The target is the UDP-N-acetylglucosamine transferase subunit ALG13 from *Hamiltosporidium*, possibly one domain of it: MKLLVTVGSTSFDLLIKKIVENIHILQKKFTKIFIQTGETNEKFNKIENVTIINYKYPLPIDIYDVILTHGGTGTILESLFANKSTFVIINENLKHNHQSDFVKRMEAYIHIVSLQNVIEMLIQDNLLPKKKLLPSKEILF
The starting binder is a minibinder of 67 residues: HNLSEEDREIIRELYRTLIKEYKRSDERQVARTLVRVFDRLFKEAGNSEEAMDLFFKILFSVFGDPQ

The two are predicted to dock like this:
Amino acid sequence: MKLLVTVGSTSFDLLIKKIVENIHILQKKFTKIFIQTGETNEKFNKIENVTIINYKYPLPIDIYDVILTHGGTGTILESLFANKSTFVIINENLKHNHQSDFVKRMEAYIHIVSLQNVIEMLIQDNLLPKKKLLPSKEILF
Amino acid sequence: HNLSEEDREIIRELYRTLIKEYKRSDERQVARTLVRVFDRLFKEAGNSEEAMDLFFKILFSVFGDPQ
């Protein structure tokens, strides 16, 4: 399986550090890991089969199997449209924002995780999405 | 709904674009157009529950659950 981690254009250094600190555990399951870090002052050593880059547009979602994202609406939609297993980290300090409400409404399609459990959740034997978001057979308008 | 007539027309135009992109299987553009709809619905401070309901109506008119 192949893992893509993205945090958008800002920084999420706590997540990136947690992923890198546990990279050897993740590499037992994931043969390739792509990490888009956003804005960071951290320096990372080169790691075999791991790509670490601050910014990448477009994200190479198509060639990865599992997507871990900070909850950007566009990234979630691209991932689900591509039928990828989608993991979303909710920032519990941000209440009543539209992104958080969007994520809650998408609960049936995504895996909602925290910094505490993200590694444990990613190494599970079964990473299938709960419900697939597939093209509609009918156009409503 | 509390959307202005101008906003409603813009959302209708975005929906027509969405259908064209969907028919061409242009998945990335469909996602971008859906983000434009999302941003338009939530640009103004207002009734976010109704705006969210409308967004998901549009989303599920293009995407749905398999039987």

The site combines two target helices with nearby loops. One helix offers T73, L77, E78 and F81; the other offers H98, D101, F102, R105, M106 and Y109. Around them lie Y57 to L59 and the stretch from K131 to F141, so the surface is largely greasy, with charged residues at its edges.

The binder meets it with three helices and a C-terminal loop. In the starting design, helix 1 faces the target's 135–141 stretch, helix 2 crosses L77, F81 and H98, and helix 3 sets F55 and F56 against F102, with D53 in a salt bridge to R105. The loop residue F63 covers F81 and L133 to P135.

Structures and binding effects here are all computed by a structure prediction model; they are plausible guesses, not measurements. Each round mutates the working design, and the changes are kept only if predicted binding improves.

## Round 1: F55->N and F56->L

With F55->N and F56->L, binding is predicted to weaken, so the starting design stays. Both positions are on binder helix 3. F55 sits on the target's F102, and N55 holds nothing steadily. F56 covers F102, R105 and M106, while L56 keeps only R105. The binder also shifts in the site. A likely reason is the loss of aromatic surface against F102.

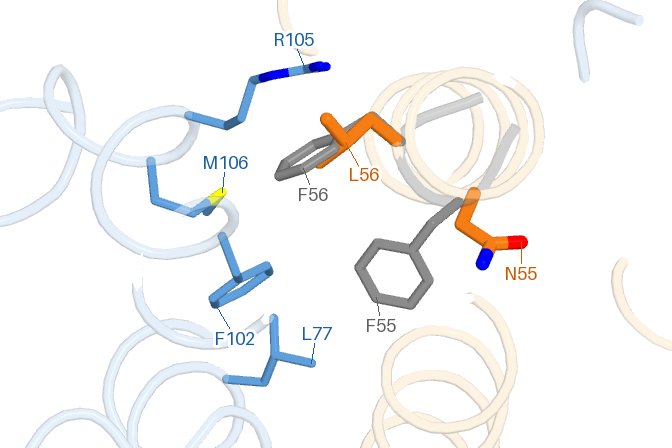
Close-up of F55->N and F56->L near target residues L77, F102, R105 and M106, with the old side chains gray, the new ones orange and the target blue. These views use one predicted model apiece and draw its polar contacts as dashes; only those that persist from model to model count as bonds in the text.

## Round 2: F38->L and F42->W

When F38->L and F42->W are modeled together on helix 2, the complex with the target is destabilized, and neither is kept. F38 touches the target's T73, H98 and F102, and F42 also rests on H98. The model settles on no reliable arrangement for the variant, so its contacts can't explain the result, and the two mutations can't be separated.

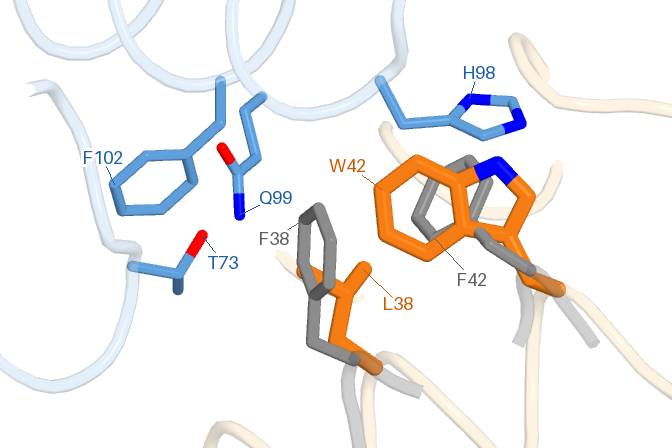
Close-up of F38->L and F42->W near target residues T73, H98, Q99 and F102.

## Round 3: Y15->R and G64->P

The binder with Y15->R and G64->P is predicted to outbind the starting design, and becomes the working design. On helix 1, Y15 lies on the target's F141; R15 moves to I139. In the C-terminal loop, G64 pairs backbone to backbone with L134. P64 gives that up and rests on P135 and S136 instead. Proline's stiffness may suit this loop, but the contacts don't show which mutation helps.

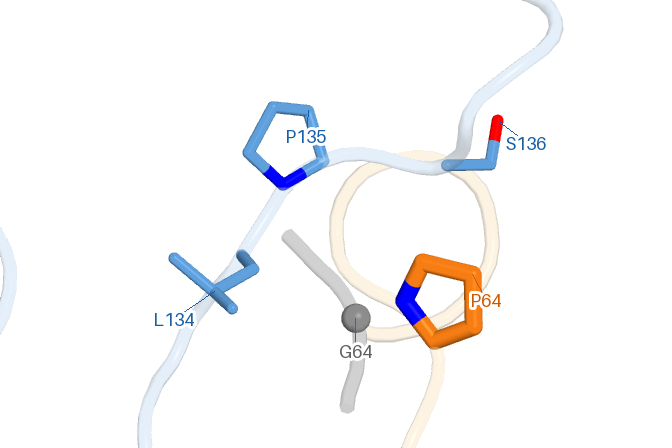
Close-up of G64->P near target residues L134, P135 and S136.

## Round 4: F55->L and D65->L

Put simply, F55->L and D65->L are expected to make this binder stick to the target much less tightly, so the working design stands. F55 sits on the target's F102. D65, in the loop, has a salt bridge with K131 and a hydrogen bond to Y109. Leucine can make neither polar contact, which may contribute, but the variant has no dependable predicted pose to check this against.

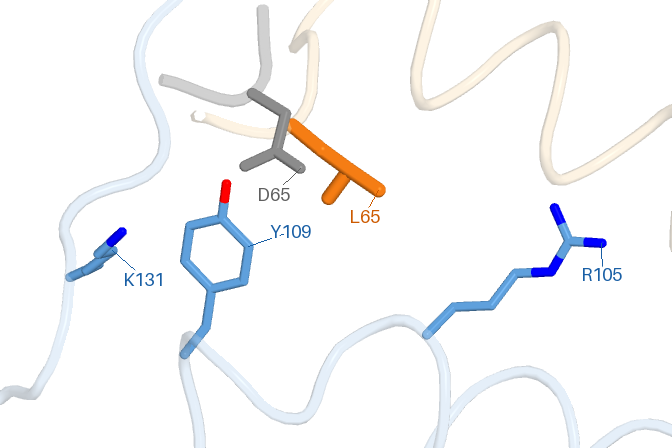
Close-up of D65->L near target residues R105, Y109 and K131.

## Round 5: D53->E and F55->M

The D53->E, F55->M variant's affinity for the target is estimated to be far lower than that of the working design, which is retained. D53 on helix 3 forms a salt bridge with the target's R105. E53 has the same charge but a longer side chain, and makes no lasting contact. M55 still touches F102, so losing that contact can't be the explanation. The misplaced acid is the likelier one.

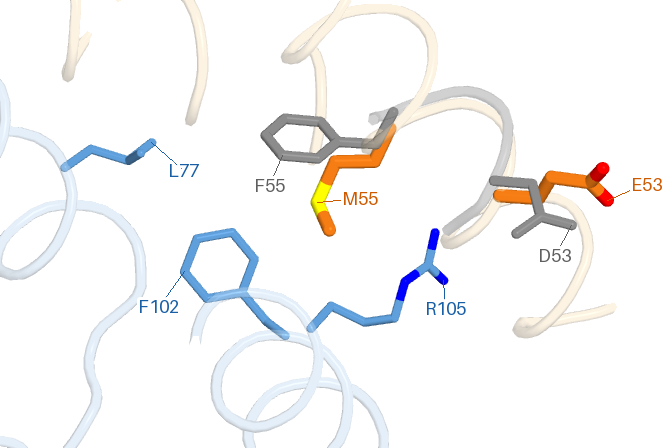
Close-up of F55->M and D53->E near target residues L77, F102 and R105.

## Round 6: F38->E and F63->L

F38->E and F63->L in the binder, when compared with the working design, produce much looser predicted binding, and are dropped. E38 trades contact with the target's F102 for hydrogen bonds to T73 and H98. In the loop, F63 spans F81, L133, L134 and P135; L63 reaches only F81 and L77. The whole binder shifts, and V62 loses its backbone pairing with S136. Leucine may simply be too small to fill F63's place.

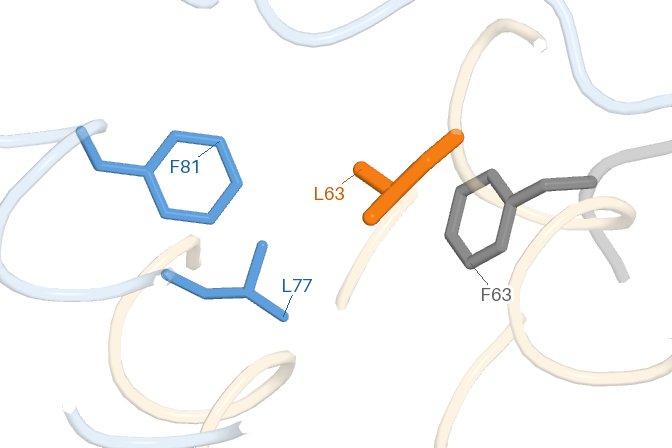
Close-up of F63->L near target residues L77 and F81, with the old binder laid onto the new pose.

## Round 7: F38->E and F42->L

With F38->E and F42->L, binding is predicted to hold about steady, so the working design is left unchanged. E38 hydrogen-bonds to the target's T73 in place of F38's contacts with H98 and F102, while L42 stays on H98 as F42 did. The polar neighbor T73 probably makes an acid tolerable here. That casts doubt on F38->E as the main cause of the previous round's result.

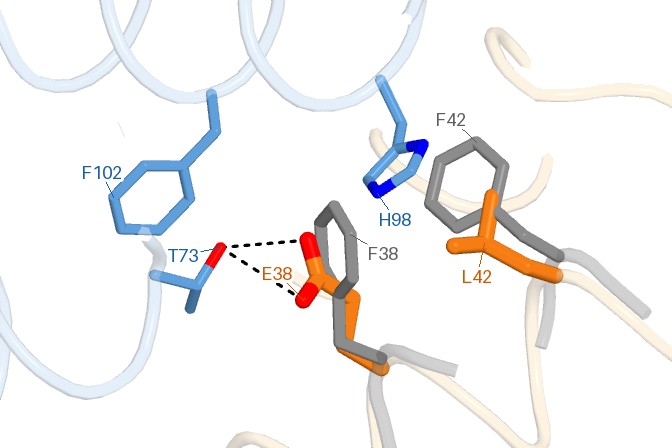
Close-up of F38->E and F42->L near target residues T73, H98 and F102.

## Round 8: R8->K and Y22->F

When R8->K and Y22->F are modeled on helix 1, the complex with the target is stabilized, and both enter the working design. Neither R8 nor K8 has a steady partner on the target. Y22 rests on P135, while F22 covers both P135 and F81. Losing the hydroxyl probably suits this greasy spot, though R8->K can't be ruled out as a contributor.

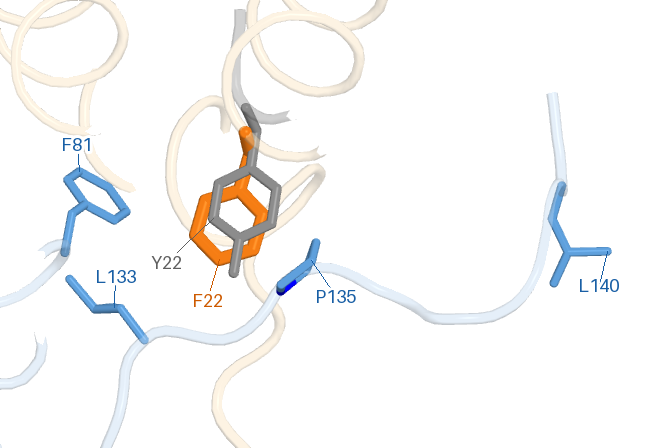
Close-up of Y22->F near target residues F81, L133, P135 and L140.

## Round 9: F22->W and F56->V

The binder with F22->W and F56->V is predicted to underperform the working design, which carries on as before. W22 keeps F22's contacts with the target's F81 and P135. V56, on helix 3, keeps R105 but loses F102 and M106. The smaller, non-aromatic side chain at 56 is the more visible deficit, though tryptophan's bulk at 22 may also count.

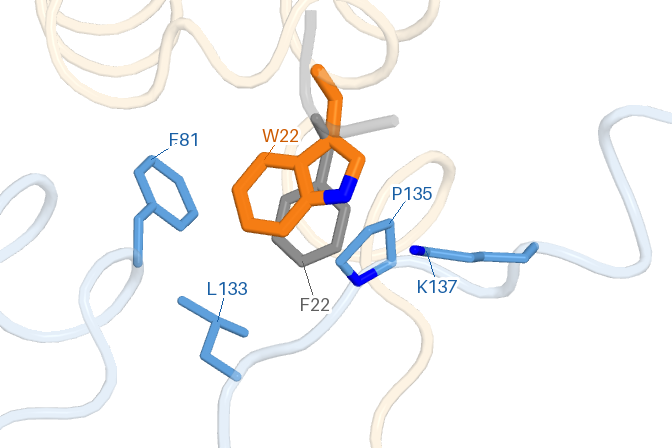
Close-up of F22->W near target residues F81, L133, P135 and K137.

## Round 10: K23->R and D65->L

Put simply, K23->R and D65->L are expected to leave this binder sticking to the target about as before, and they are not carried forward. Position 23 on helix 1 touches nothing on the target with either side chain. D65 gives up its salt bridge with K131, and L65 lies against Y109 instead. That greasy contact may offset the lost charge pairing.

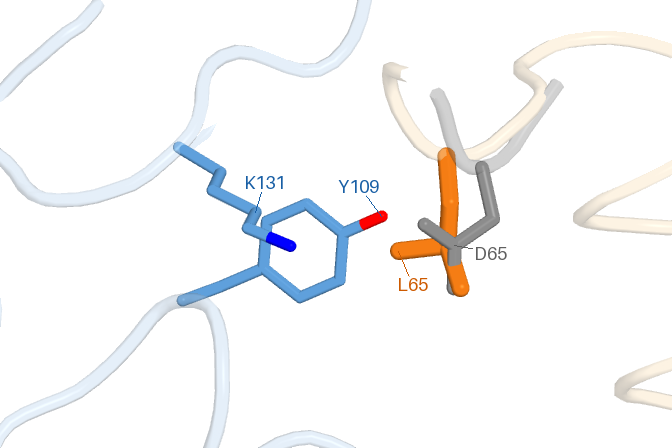
Close-up of D65->L near target residues Y109 and K131.

## Round 11: E21->Y and D65->G

The E21->Y, D65->G variant's affinity for the target is estimated to be far lower than that of the working design, so neither mutation stays. Y21, on helix 1, gains contact with the target's F81, where E21 had none. G65 loses the salt bridge with K131 and only grazes K132 and L134. With no side chain, glycine can replace neither the charge nor the greasy contact that leucine offered here.

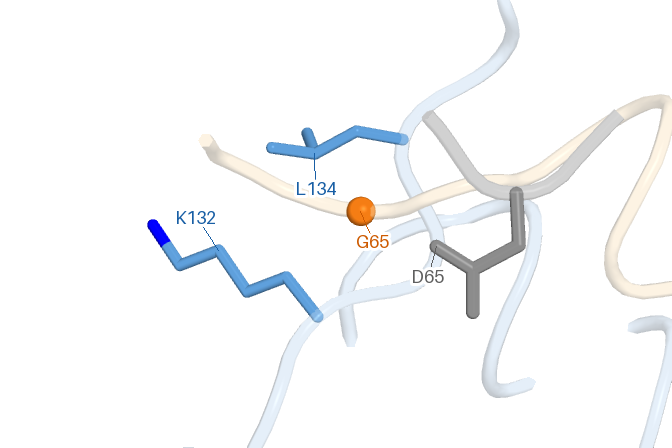
Close-up of D65->G near target residues K132 and L134, with the old binder laid onto the new pose.

## Round 12: F38->Y and F60->Q

F38->Y and F60->Q in the binder, when compared with the working design, produce much looser predicted binding, and are set aside. Y38 keeps H98, adds F102 and hydrogen-bonds to the backbone of H98. F60, on helix 3, rests on the target's Y109; Q60 leaves it for hydrogen bonds with L134 and S136, and the binder moves. Putting a polar side chain in F60's place is the likelier problem.

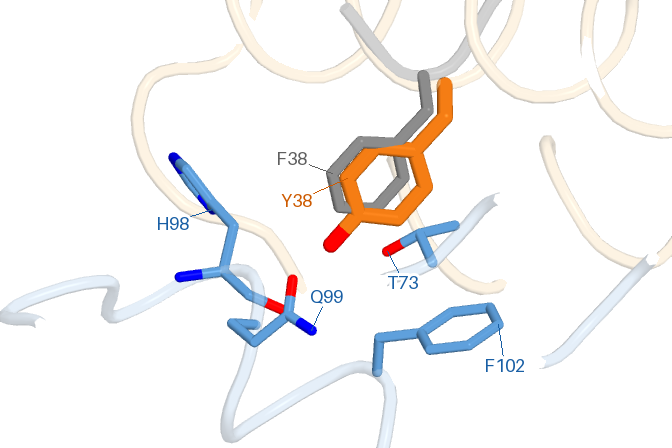
Close-up of F38->Y near target residues T73, H98, Q99 and F102.

## Round 13: F55->P and L59->F

With F55->P and L59->F, binding is predicted to weaken sharply, and the working design remains. P55 loses the target's F102. F59 gains L77, M106 and L133, where L59 makes only glancing contact with F81 and M106. The binder is displaced, and F22 and E27 both come away from F81. Proline tends to disrupt a helix, which may be the cause, but the larger side chain at 59 could also push the binder out of place.

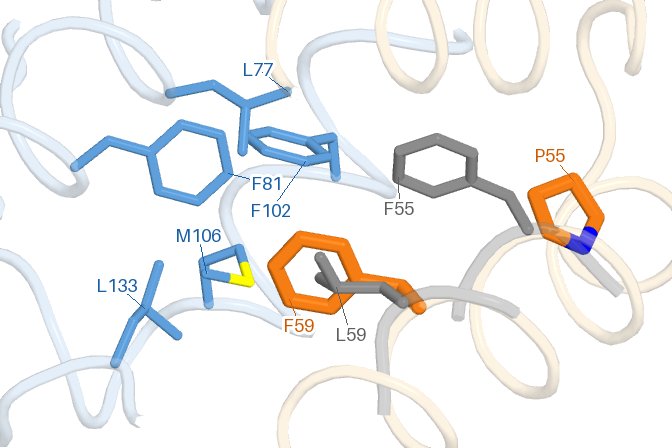
Close-up of L59->F and F55->P near target residues L77, F81, F102, M106 and L133.

## Round 14: F22->E and F63->V

When F22->E and F63->V are modeled, the complex with the target is destabilized, and the working design is kept. E22 loses both F81 and P135. V63 still covers the target's L133, L134 and P135 but no longer reaches F81. An acid is a poor match for the greasy patch facing position 22, and the smaller side chain at 63 may add to the loss.

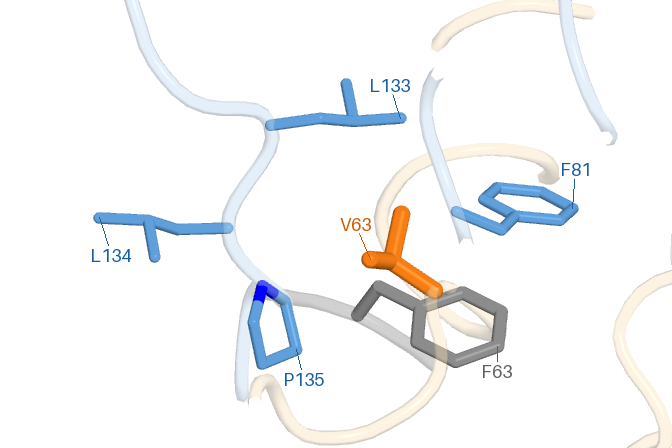
Close-up of F63->V near target residues F81, L133, L134 and P135, with the old binder laid onto the new pose.

## Round 15: D53->E and L59->G

The binder with D53->E and L59->G is predicted to fall far short of the working design, which is unchanged. D53 pairs with the target's R105, and L59 lightly meets F81 and M106. No trustworthy pose emerges for the variant, so contacts can't settle the matter. Glycine's flexibility within helix 3 is one plausible cause.

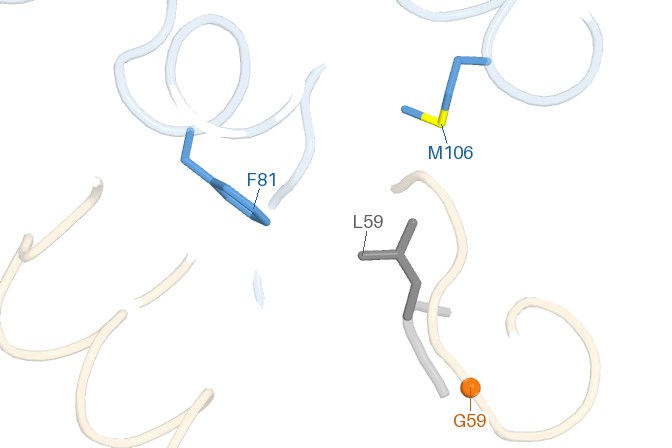
Close-up of L59->G near target residues F81 and M106, with the variant laid onto the earlier design's pose.

## Round 16: T17->I and E27->Y

Put simply, T17->I and E27->Y are expected to make this binder stick to the target much more tightly, and both join the working design. Position 17 on helix 1 has no steady target contact before or after. On helix 2, E27 and Y27 both lie on the target's F81 and A82, but an aromatic ring should suit those greasy partners better than an acid. How much T17->I adds is unknown.

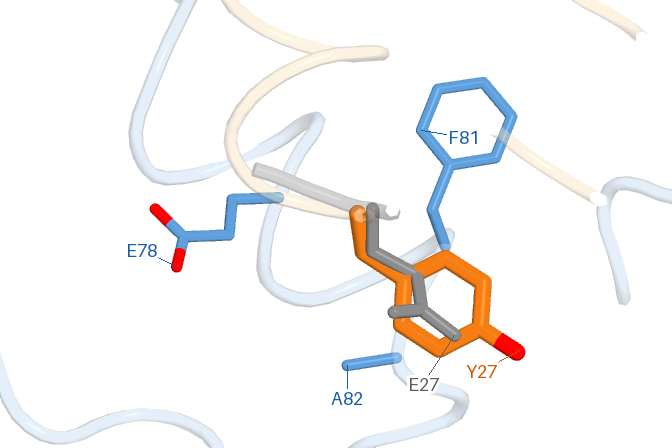
Close-up of E27->Y near target residues E78, F81 and A82.

## Round 17: F22->H and D53->S

The F22->H, D53->S variant's affinity for the target is estimated to be far lower than that of the working design, so both are rejected. H22 loses the target's F81 and P135. S53 has no charge to pair with R105 and merely brushes it. Either loss could matter, and the pair can't be untangled.

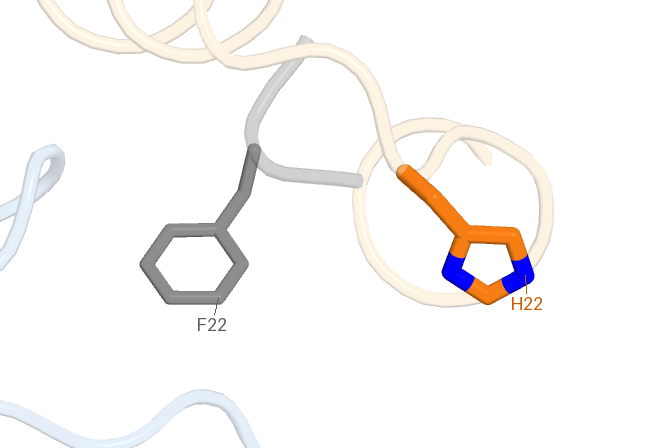
Close-up of F22->H with the old binder laid onto the new pose; no target residue is close enough to be drawn.

## Round 18: R15->L and F56->G

R15->L and F56->G in the binder, when compared with the working design, produce much looser predicted binding, and go no further. R15 hydrogen-bonds to the backbone of the target's S136 and K137 and lies on I139; leucine can't make those hydrogen bonds. G56 has no side chain to cover F102, R105 and M106. The model finds no convincing pose, so the two effects stay merged.

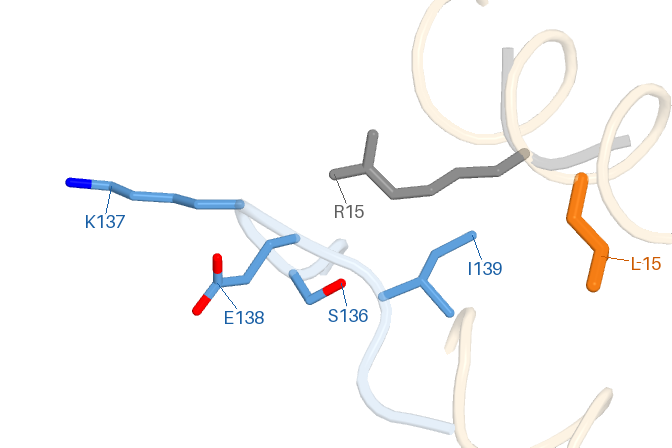
Close-up of R15->L near target residues S136, K137, E138 and I139, with the variant laid onto the earlier design's pose.

## Round 19: I11->A and F22->V

With I11->A and F22->V, binding is predicted to weaken, and the working design stays as it is. On helix 1, I11 rests on the target's F141, which A11 is too small to hold; L3 and K8 let go of F141 too. V22 keeps P135 but loses F81. Reduced greasy surface at both positions probably explains the result.

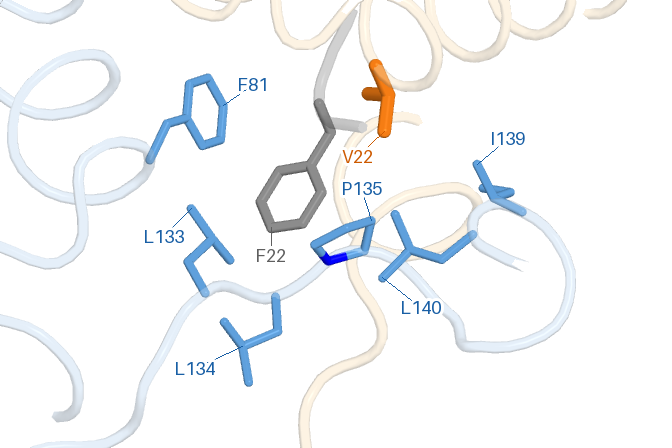
Close-up of F22->V near target residues F81, L133, L134, P135, I139 and L140.

## The final design

The best design overall is the one from round 16, carrying R8->K, Y15->R, T17->I, Y22->F, E27->Y and G64->P. It is predicted to bind far better than the start: HNLSEEDKEIIRELRRILIKEFKRSDYRQVARTLVRVFDRLFKEAGNSEEAMDLFFKILFSVFPDPQ

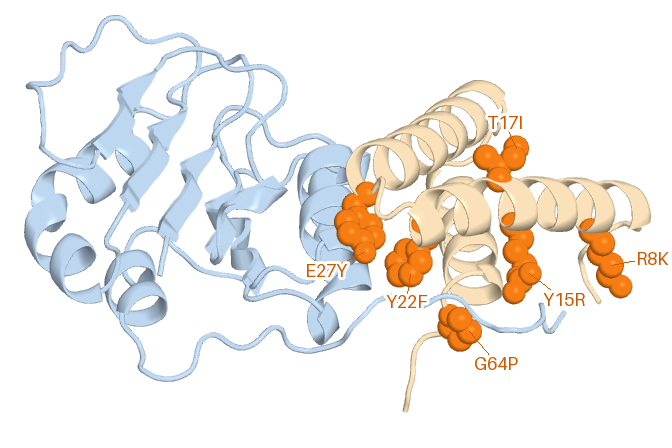
The whole final complex, with the target pale blue, the binder pale orange and the side chains that differ from the start shown as orange spheres.

## What this target wants from a binder

The predictions favor a greasy, largely aromatic face with a few well-placed charges. On helix 3, F55 and F56 cover the target's F102, and every replacement tried at either one came with weaker predicted binding. F60 against Y109 looks similar, on a single test. D53 appears to need its exact length and charge to pair with R105, since neither glutamate nor serine held up. L59 is best left alone: both a larger side chain and none at all accompanied large losses.

On helix 1, phenylalanine is the favored residue at 22, against F81 and P135; tryptophan, valine, histidine and glutamate all came with losses. I11 seems useful against F141, and R15 suits the exposed backbone at S136 and K137. On helix 2, Y27 fits F81 and A82. Position 38 is more forgiving, since glutamate was tolerated there in one pairing.

In the loop, F63 should stay large and aromatic, and P64 is favored beside it. Position 65 seems to accept aspartate or leucine, but probably not glycine. What to avoid is small or polar side chains facing F81 and F102, and proline or glycine within helix 3. Most of these mutations were tested in pairs, so each lesson about a single position remains an inference.